# Point mutants of a minibinder against a DUF2492 domain-containing protein

The target, a DUF2492 domain-containing protein from Acidobacteriota: MSEPLYGHDLLTLLMDKGGSCSLEDLRAASVAAHGASATYCNCHGDSFDFDGVIAFLGHKGKIQVAGGTVTLGMAPACQH

The starting binder, an 85-residue minibinder: LNFNMSEAQRAVVRRAIRFGRRLLRRLKAARGGASLPTEAEVERIIRRALRRARRELRRRFPGDARARRKVYENAEFMLHLSLSP

Folding the sequences together gives this model.
């Protein structure tokens, strides 16, 4: 069905862009890499578009979305 | 964490992630979904990927210990982020 690998591929794309970029830039990179019709799934098997997988990664704390900008999430509190 | 890396430096991080993800996929396939990878198993995979990345960094950036440390830290961060559930 959908390819769950797109989640971690988005993290790599974001790193390639310096750890932060606009949602539009990341969406365009995802389309270029995975196709405009790509679907993504969460851990329950639901299929989502790009916006859905962004919300999922944000919920997991792997990215932060603010004001149309996506930023890689930092590992929690491991910088002691 | 400083994400300000050259293309050659980012490529090292990407290769480490790809290697770790490949190992994780093989582990999951070997157990047919019977159980989730443990924290210890994920950490072992991450450490293998980092050892390989360190060797690559010594080869590619032999005179730049600061760059090697920066790239290694980025690889460690991205491996944990990418491989953690």

The site centres on a target helix that presents His8, Asp9, Leu11, Thr12, Met15 and Asp16. Leu11 and Met15 form a hydrophobic patch with Leu72 from a nearby strand, bordered by loops carrying Gly19, Lys62, Gly73 and Met74.

The binder approaches with helices 1 and 3. From helix 1, Val13 meets target Met15, while Arg10, Arg14 and Arg21 face the polar residues of the target helix. From helix 3, Met78 and Leu81 reach the hydrophobic patch, and Phe77 lies over target Gly73. In the binder's terminal loops, Phe3 rests against target Gly19, Leu72 and Met74, and Ser84 makes a backbone hydrogen bond to target Lys62.

All structures and changes in binding described here are predictions, not measurements. Each mutant is built on the running best, initially the starting binder, and compared with it.

## Met78→Val

Here's the takeaway for Met78→Val: predicted binding deteriorates, so methionine stays. From binder helix 3, Met78 reaches across target Leu11, Met15 and Leu72. The valine mutant cannot be placed reliably on the target, which leaves no new contacts to inspect. Valine is shorter, branched at the β-carbon and less at home in a helix, so it probably cannot cover the patch as a long, flexible side chain does.

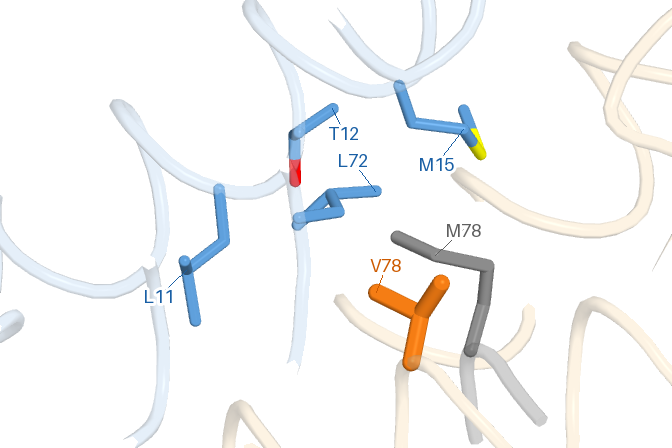
Met78→Val, with the old side chain in gray, the new one in orange, and target Leu11, Thr12, Met15 and Leu72 in blue. In every panel, a dashed line is a polar contact in that particular model; the discussion ignores those that don't recur across predictions.

## Arg10→Lys

Against the target, the Arg10→Lys mutant is predicted to perform on par with the running best, and it is not carried forward. Arg10, in binder helix 1, leans on target Asp16, whereas lysine hydrogen-bonds to that residue's backbone. Both side chains are long and positively charged, and one way of meeting Asp16 seems about as good as the other.

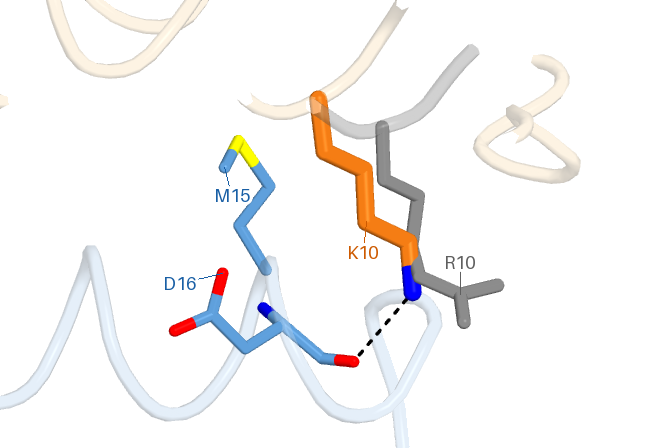
Arg10→Lys beside target Met15 and Asp16.

## Ile17→Val

Ile17→Val in the binder is expected to leave affinity for the target intact, and the running best is unchanged. Ile17 sits in helix 1 and only grazes target Thr12; valine makes no consistent contact. The mutation removes one carbon but keeps a branched hydrophobic side chain, which is apparently enough here.

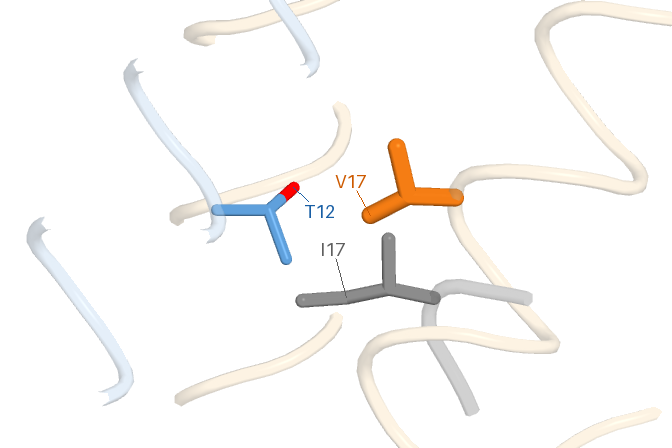
Ile17→Val with target Thr12.

## Phe77→Tyr

For Phe77→Tyr, the takeaway is that modelled binding holds steady, so phenylalanine is kept. In binder helix 3, Phe77 lies against target Gly73. Tyrosine instead rests on target Met74 and hydrogen-bonds to its backbone. An exposed hydrogen bond largely replaces bonds to water, which may be why this one brings no net gain.

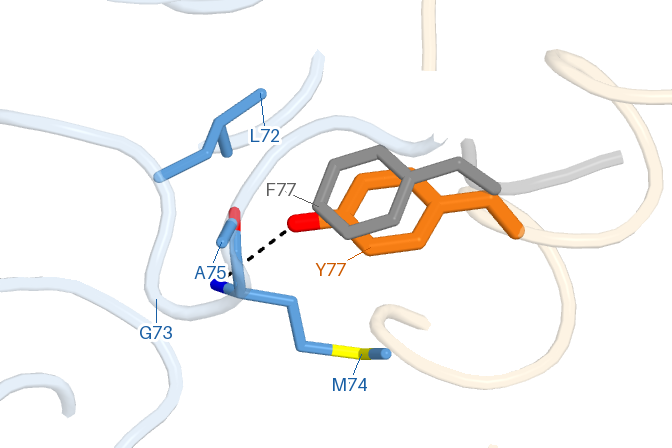
Phe77→Tyr alongside target Leu72, Gly73, Met74 and Ala75.

## Leu1→Ser

The Leu1→Ser mutant is predicted to perform better against the target than the running best, and takes its place. At the binder's N-terminus, leucine merely brushes target Met74, and serine has no lasting contact at all. The contacts do not explain the gain, although a small polar residue may suit a loose chain end better than a greasy one.

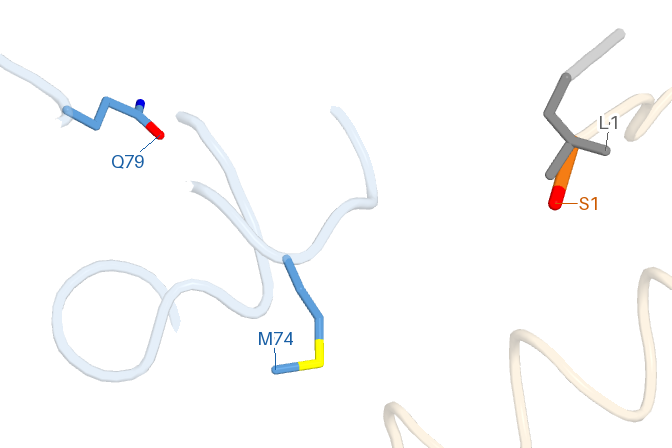
Leu1→Ser with target Met74 and Gln79.

## Leu81→Tyr

Leu81→Tyr, made in the binder that now carries Ser1, is expected to lower affinity sharply and is dropped. Leu81, in helix 3, nestles among target Leu11, Lys62 and Met74 and makes a backbone hydrogen bond to Lys62. With tyrosine, no dependable binding mode emerges. The likely reading is that a space suited to leucine cannot take a long, rigid ring with a polar tip.

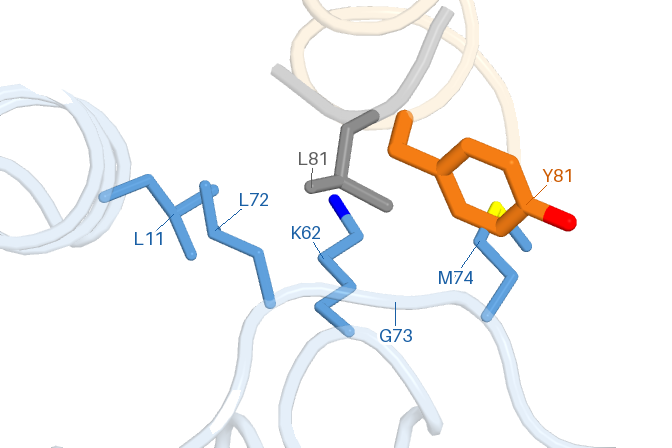
Leu81→Tyr laid onto the earlier design's pose, among target Leu11, Lys62, Leu72, Gly73 and Met74.

## Ser84→Gln

With Ser84→Gln, computed binding holds steady, and serine remains. This residue lies in the binder's C-terminal loop, and both serine and glutamine make the backbone hydrogen bond to target Lys62. A main-chain interaction can survive a change of side chain, and the extra length of glutamine appears to add nothing.

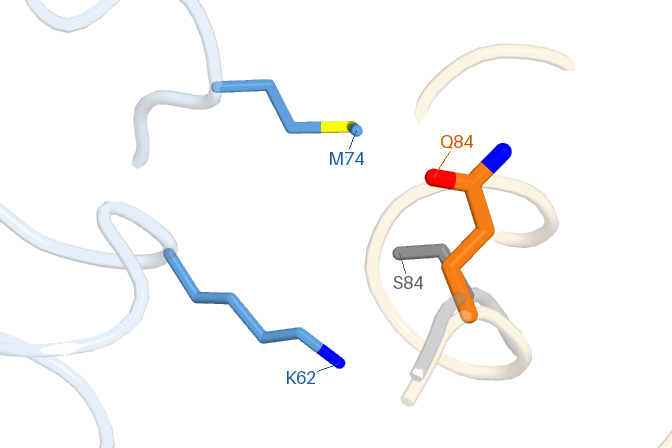
Ser84→Gln near target Lys62 and Met74.

## Leu81→Gln

Against the target, the Leu81→Gln mutant is predicted to perform worse than the running best, so Leu81 stays. Glutamine preserves the backbone hydrogen bond to target Lys62 but loses leucine's close fit against Leu11, Lys62 and Met74. Since the two side chains are of broadly similar size, this suggests that the position needs hydrophobic character as well as a suitable volume.

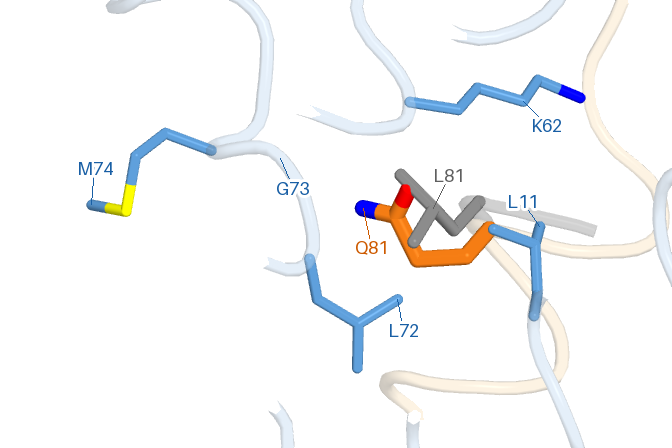
Leu81→Gln among target Leu11, Lys62, Leu72, Gly73 and Met74.

## Lys28→Gln

Lys28→Gln in the binder is expected to leave affinity about where it is, and is not adopted. Lys28 lies far along helix 1, in glancing contact with target Cys43, and glutamine finds no regular partner. In this design, neither that light touch nor the positive charge seems to count for much.

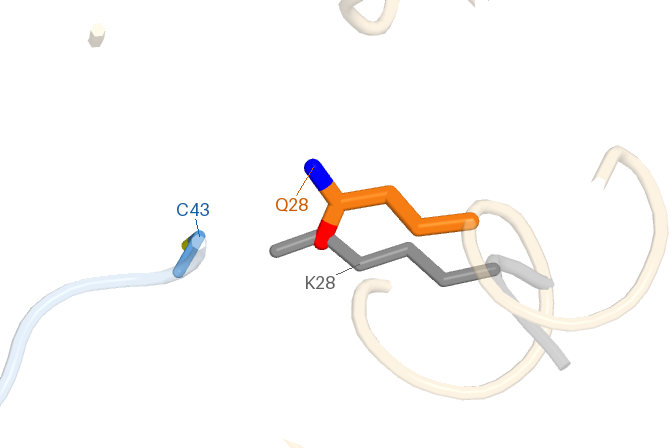
Lys28→Gln with target Cys43.

## Leu81→Asp

Here's the takeaway for Leu81→Asp: predicted binding deteriorates severely, and the binder keeps leucine. Where Leu81 fits against target Leu11, Lys62 and Met74, the aspartate mutant yields no trustworthy complex. A nearby lysine might look like a partner for an acid, but aspartate is short and costly to strip of water in hydrophobic surroundings. Together with tyrosine and glutamine, it points to a need for a medium-sized nonpolar side chain.

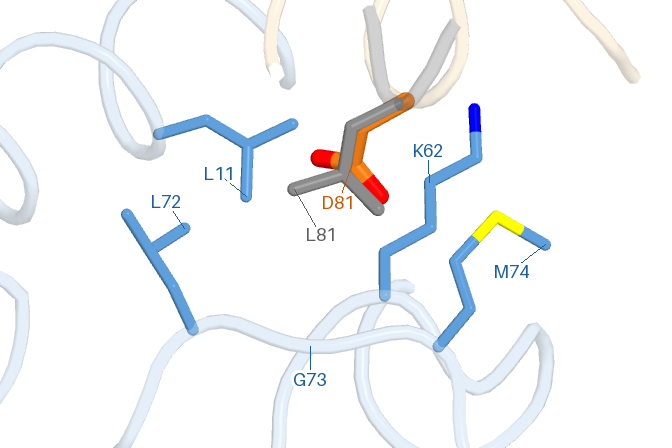
Leu81→Asp laid onto the earlier design's pose, with target Leu11, Lys62, Leu72, Gly73 and Met74.

## Ile17→Ser

The Ile17→Ser mutant performs worse than the running best in the prediction and is set aside. Binder Ile17 only skims target Thr12, and serine has no stable contact. Valine loses the same touch without penalty, so the contacts alone do not account for the drop. More plausibly, a hydrophobic side chain here supports helix 1 or shelters the neighbouring interface from water, which valine can do and serine cannot.

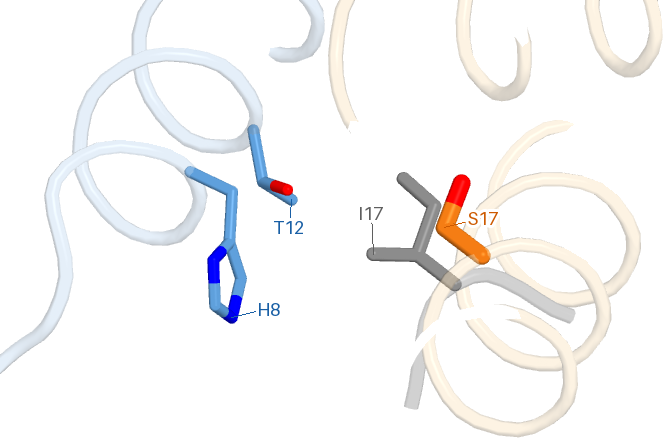
Ile17→Ser near target His8 and Thr12.

## Phe3→Ile

Phe3→Ile in the binder is expected to lower affinity for the target, so Phe3 is retained. In the running best, this loop residue spreads its ring over target Met15, Gly18, Gly19 and Leu72. Isoleucine scarcely reaches those residues, and binder Leu81 also loses its contact with target Leu11. Glycines leave the backbone exposed as a fairly flat surface, which probably suits a broad aromatic ring better than a branched chain.

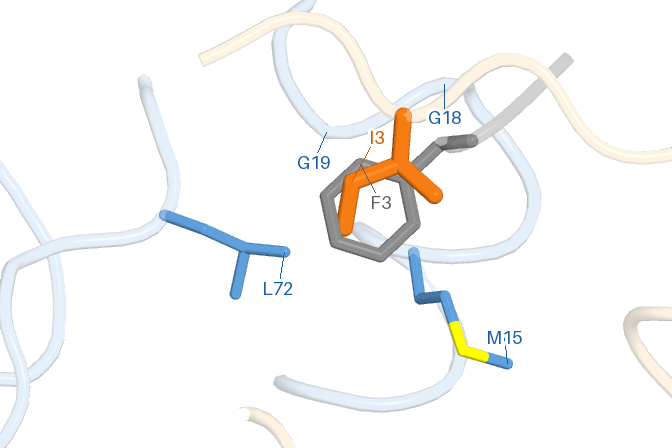
Phe3→Ile with target Met15, Gly18, Gly19 and Leu72.

## Ser84→Thr

The takeaway for Ser84→Thr is that modelled binding holds steady, leaving the running best as it is. Threonine keeps the backbone hydrogen bond between the binder's C-terminal loop and target Lys62. Serine, glutamine and threonine all behave alike, as one would expect if the main chain does the work here.

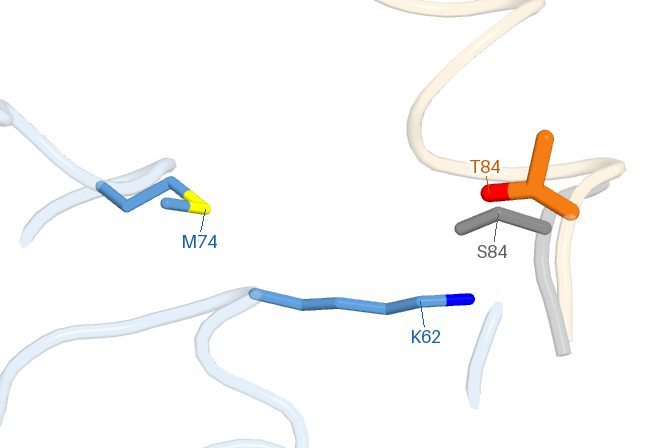
Ser84→Thr near target Lys62 and Met74.

## Arg21→Ala

Against the target, the Arg21→Ala mutant is predicted to perform far better than the running best, and Ala21 is carried forward with Ser1. Arg21, in binder helix 1, lies against target His8 and hydrogen-bonds to it. Alanine gives up the bond but stays in contact with the histidine. New packing also appears elsewhere: binder Ile17 against target His8, binder Arg25 against target Tyr6, and binder Leu81 against target Leu72.

Such widespread changes suggest that the bulky arginine holds helix 1 away from the target, and that a methyl group lets the binder settle more snugly. A hydrogen bond can be worth less than the room its side chain takes up.

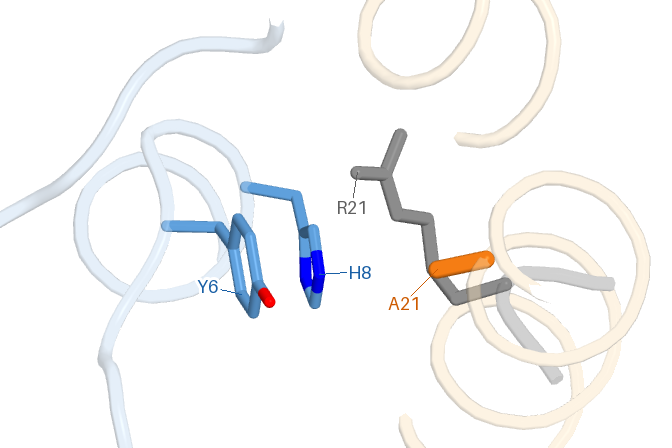
Arg21→Ala beside target Tyr6 and His8.

## Ser82→Trp

Ser82→Trp in the binder is expected to lower affinity greatly and is discarded. Ser82, at the end of helix 3, lightly touches target His8, Leu11 and Lys62. The tryptophan mutant has no well-defined placement on the target. Those light contacts may mark a narrow gap, where a large indole ring would push the partners apart.

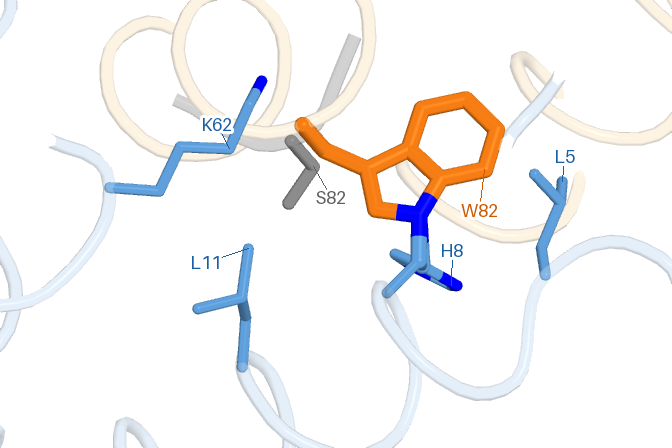
Ser82→Trp with target Leu5, His8, Leu11 and Lys62.

## Ile17→Gln

For Ile17→Gln, predicted binding deteriorates steeply, and isoleucine stays. With Ala21 in place, binder Ile17 sits against target His8, while the glutamine mutant gives no reliable arrangement to compare. Valine is tolerated here and both polar replacements are penalised, so hydrophobicity is the likely requirement. Serine and glutamine are made on different backgrounds, however, so the larger loss may partly reflect the closer involvement of Ile17 in this design.

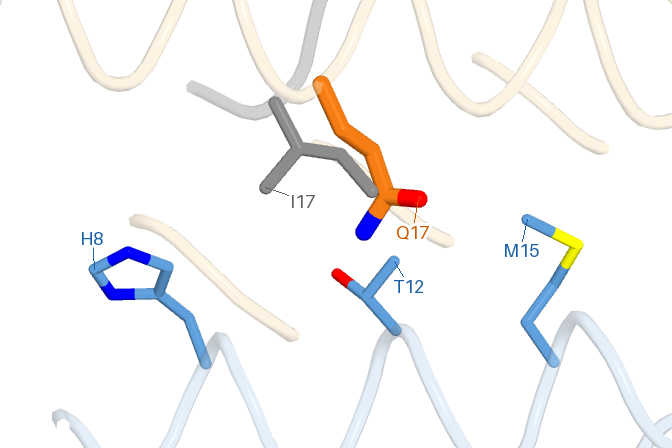
Ile17→Gln with target His8, Thr12 and Met15.

## Arg10→Val

The Arg10→Val mutant is predicted to outperform the running best, so Val10 joins Ser1 and Ala21. Before the mutation, binder Arg10 lies along target Met15 and Asp16 and forms a salt bridge with Asp16. Valine keeps only the packing against Asp16. Binder Arg14 also loses its salt bridge to that aspartate, while binder Lys28 comes to rest on target Cys43.

The contacts do not readily explain a gain. Exposed salt bridges often contribute little, and a compact side chain may let helix 1 seat better along its length. That would fit the earlier neutral result with lysine, which is still long and charged.

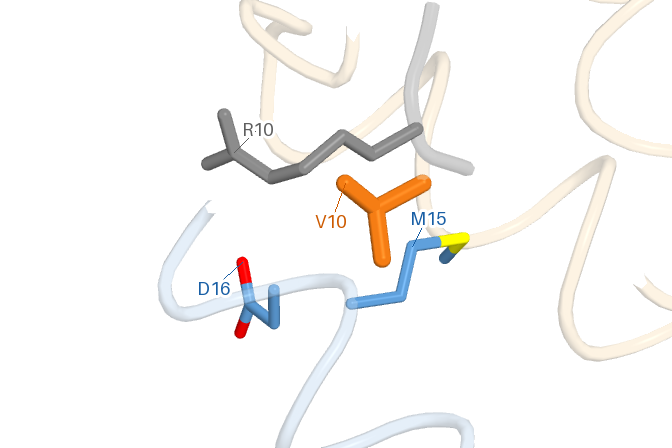
Arg10→Val beside target Met15 and Asp16.

## Leu83→Ala

Leu83→Ala in the binder is expected to lower affinity for the target, and leucine is kept. At this position in helix 3, both side chains make only marginal contact with target Lys62, so the interface offers no explanation. Leu83 may instead support the binder's own fold and help position its neighbours.

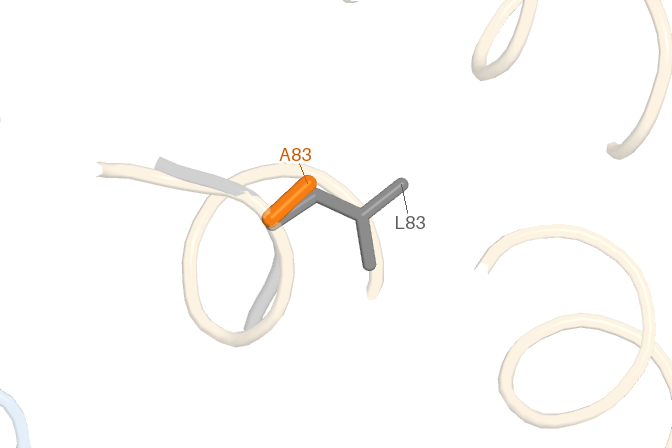
Leu83→Ala, with no target residue close enough to be drawn.

## The resulting design

The best design overall carries Leu1→Ser + Arg10→Val + Arg21→Ala: SNFNMSEAQVAVVRRAIRFGARLLRRLKAARGGASLPTEAEVERIIRRALRRARRELRRRFPGDARARRKVYENAEFMLHLSLSP

It is predicted to bind far better than the starting binder, and its interface is modelled with confidence. Of the three mutations, Arg21→Ala gives the largest predicted step.

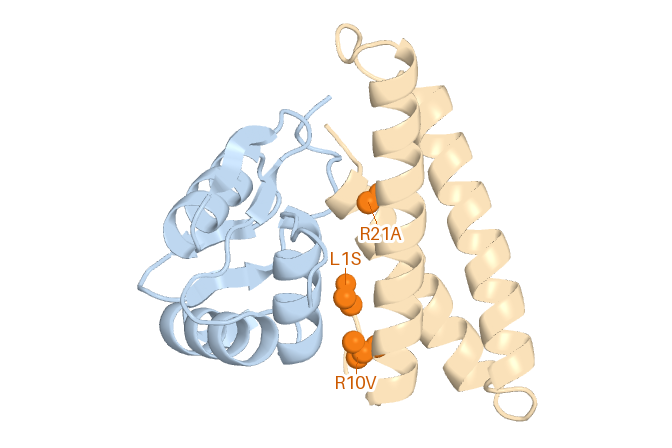
The whole final complex, with the target in pale blue, the binder in pale orange, and the side chains from Leu1→Ser + Arg10→Val + Arg21→Ala as orange spheres.

## What this target wants from a binder

The predictions favor well-fitted hydrophobic cover for target Leu11, Met15 and Leu72. On the binder, that means an aromatic ring at position 3 beside the target's glycines, a long and flexible methionine at 78, and leucine at 81. Binder Met5 and Val13 add to the cover of target Met15 in the final model, though neither is varied here.

Along binder helix 1, they favor compact nonpolar residues: valine at 10 against target Asp16, and isoleucine at 17 and alanine at 21 against target His8. Valine is also tolerated at 17 in the starting binder. Charged residues flank these positions, with binder Arg18 pairing with target Asp9 and binder Arg25 hydrogen-bonding to target Tyr6, although their contributions are untested. Target Lys62 is held by backbone hydrogen bonds involving binder residues 81, 82 and 84, and serine, threonine and glutamine serve about equally at 84. Serine is preferred to leucine at position 1, and leucine to alanine at 83, despite little direct contact.

The changes to avoid in the binder, as modelled, are polar residues at 17 or 81, bulky side chains at 21 or 82, a large ring at 81, and smaller β-branched replacements at 3 or 78. Across this series, the predictions favor close nonpolar fit over additional hydrogen bonds or salt bridges.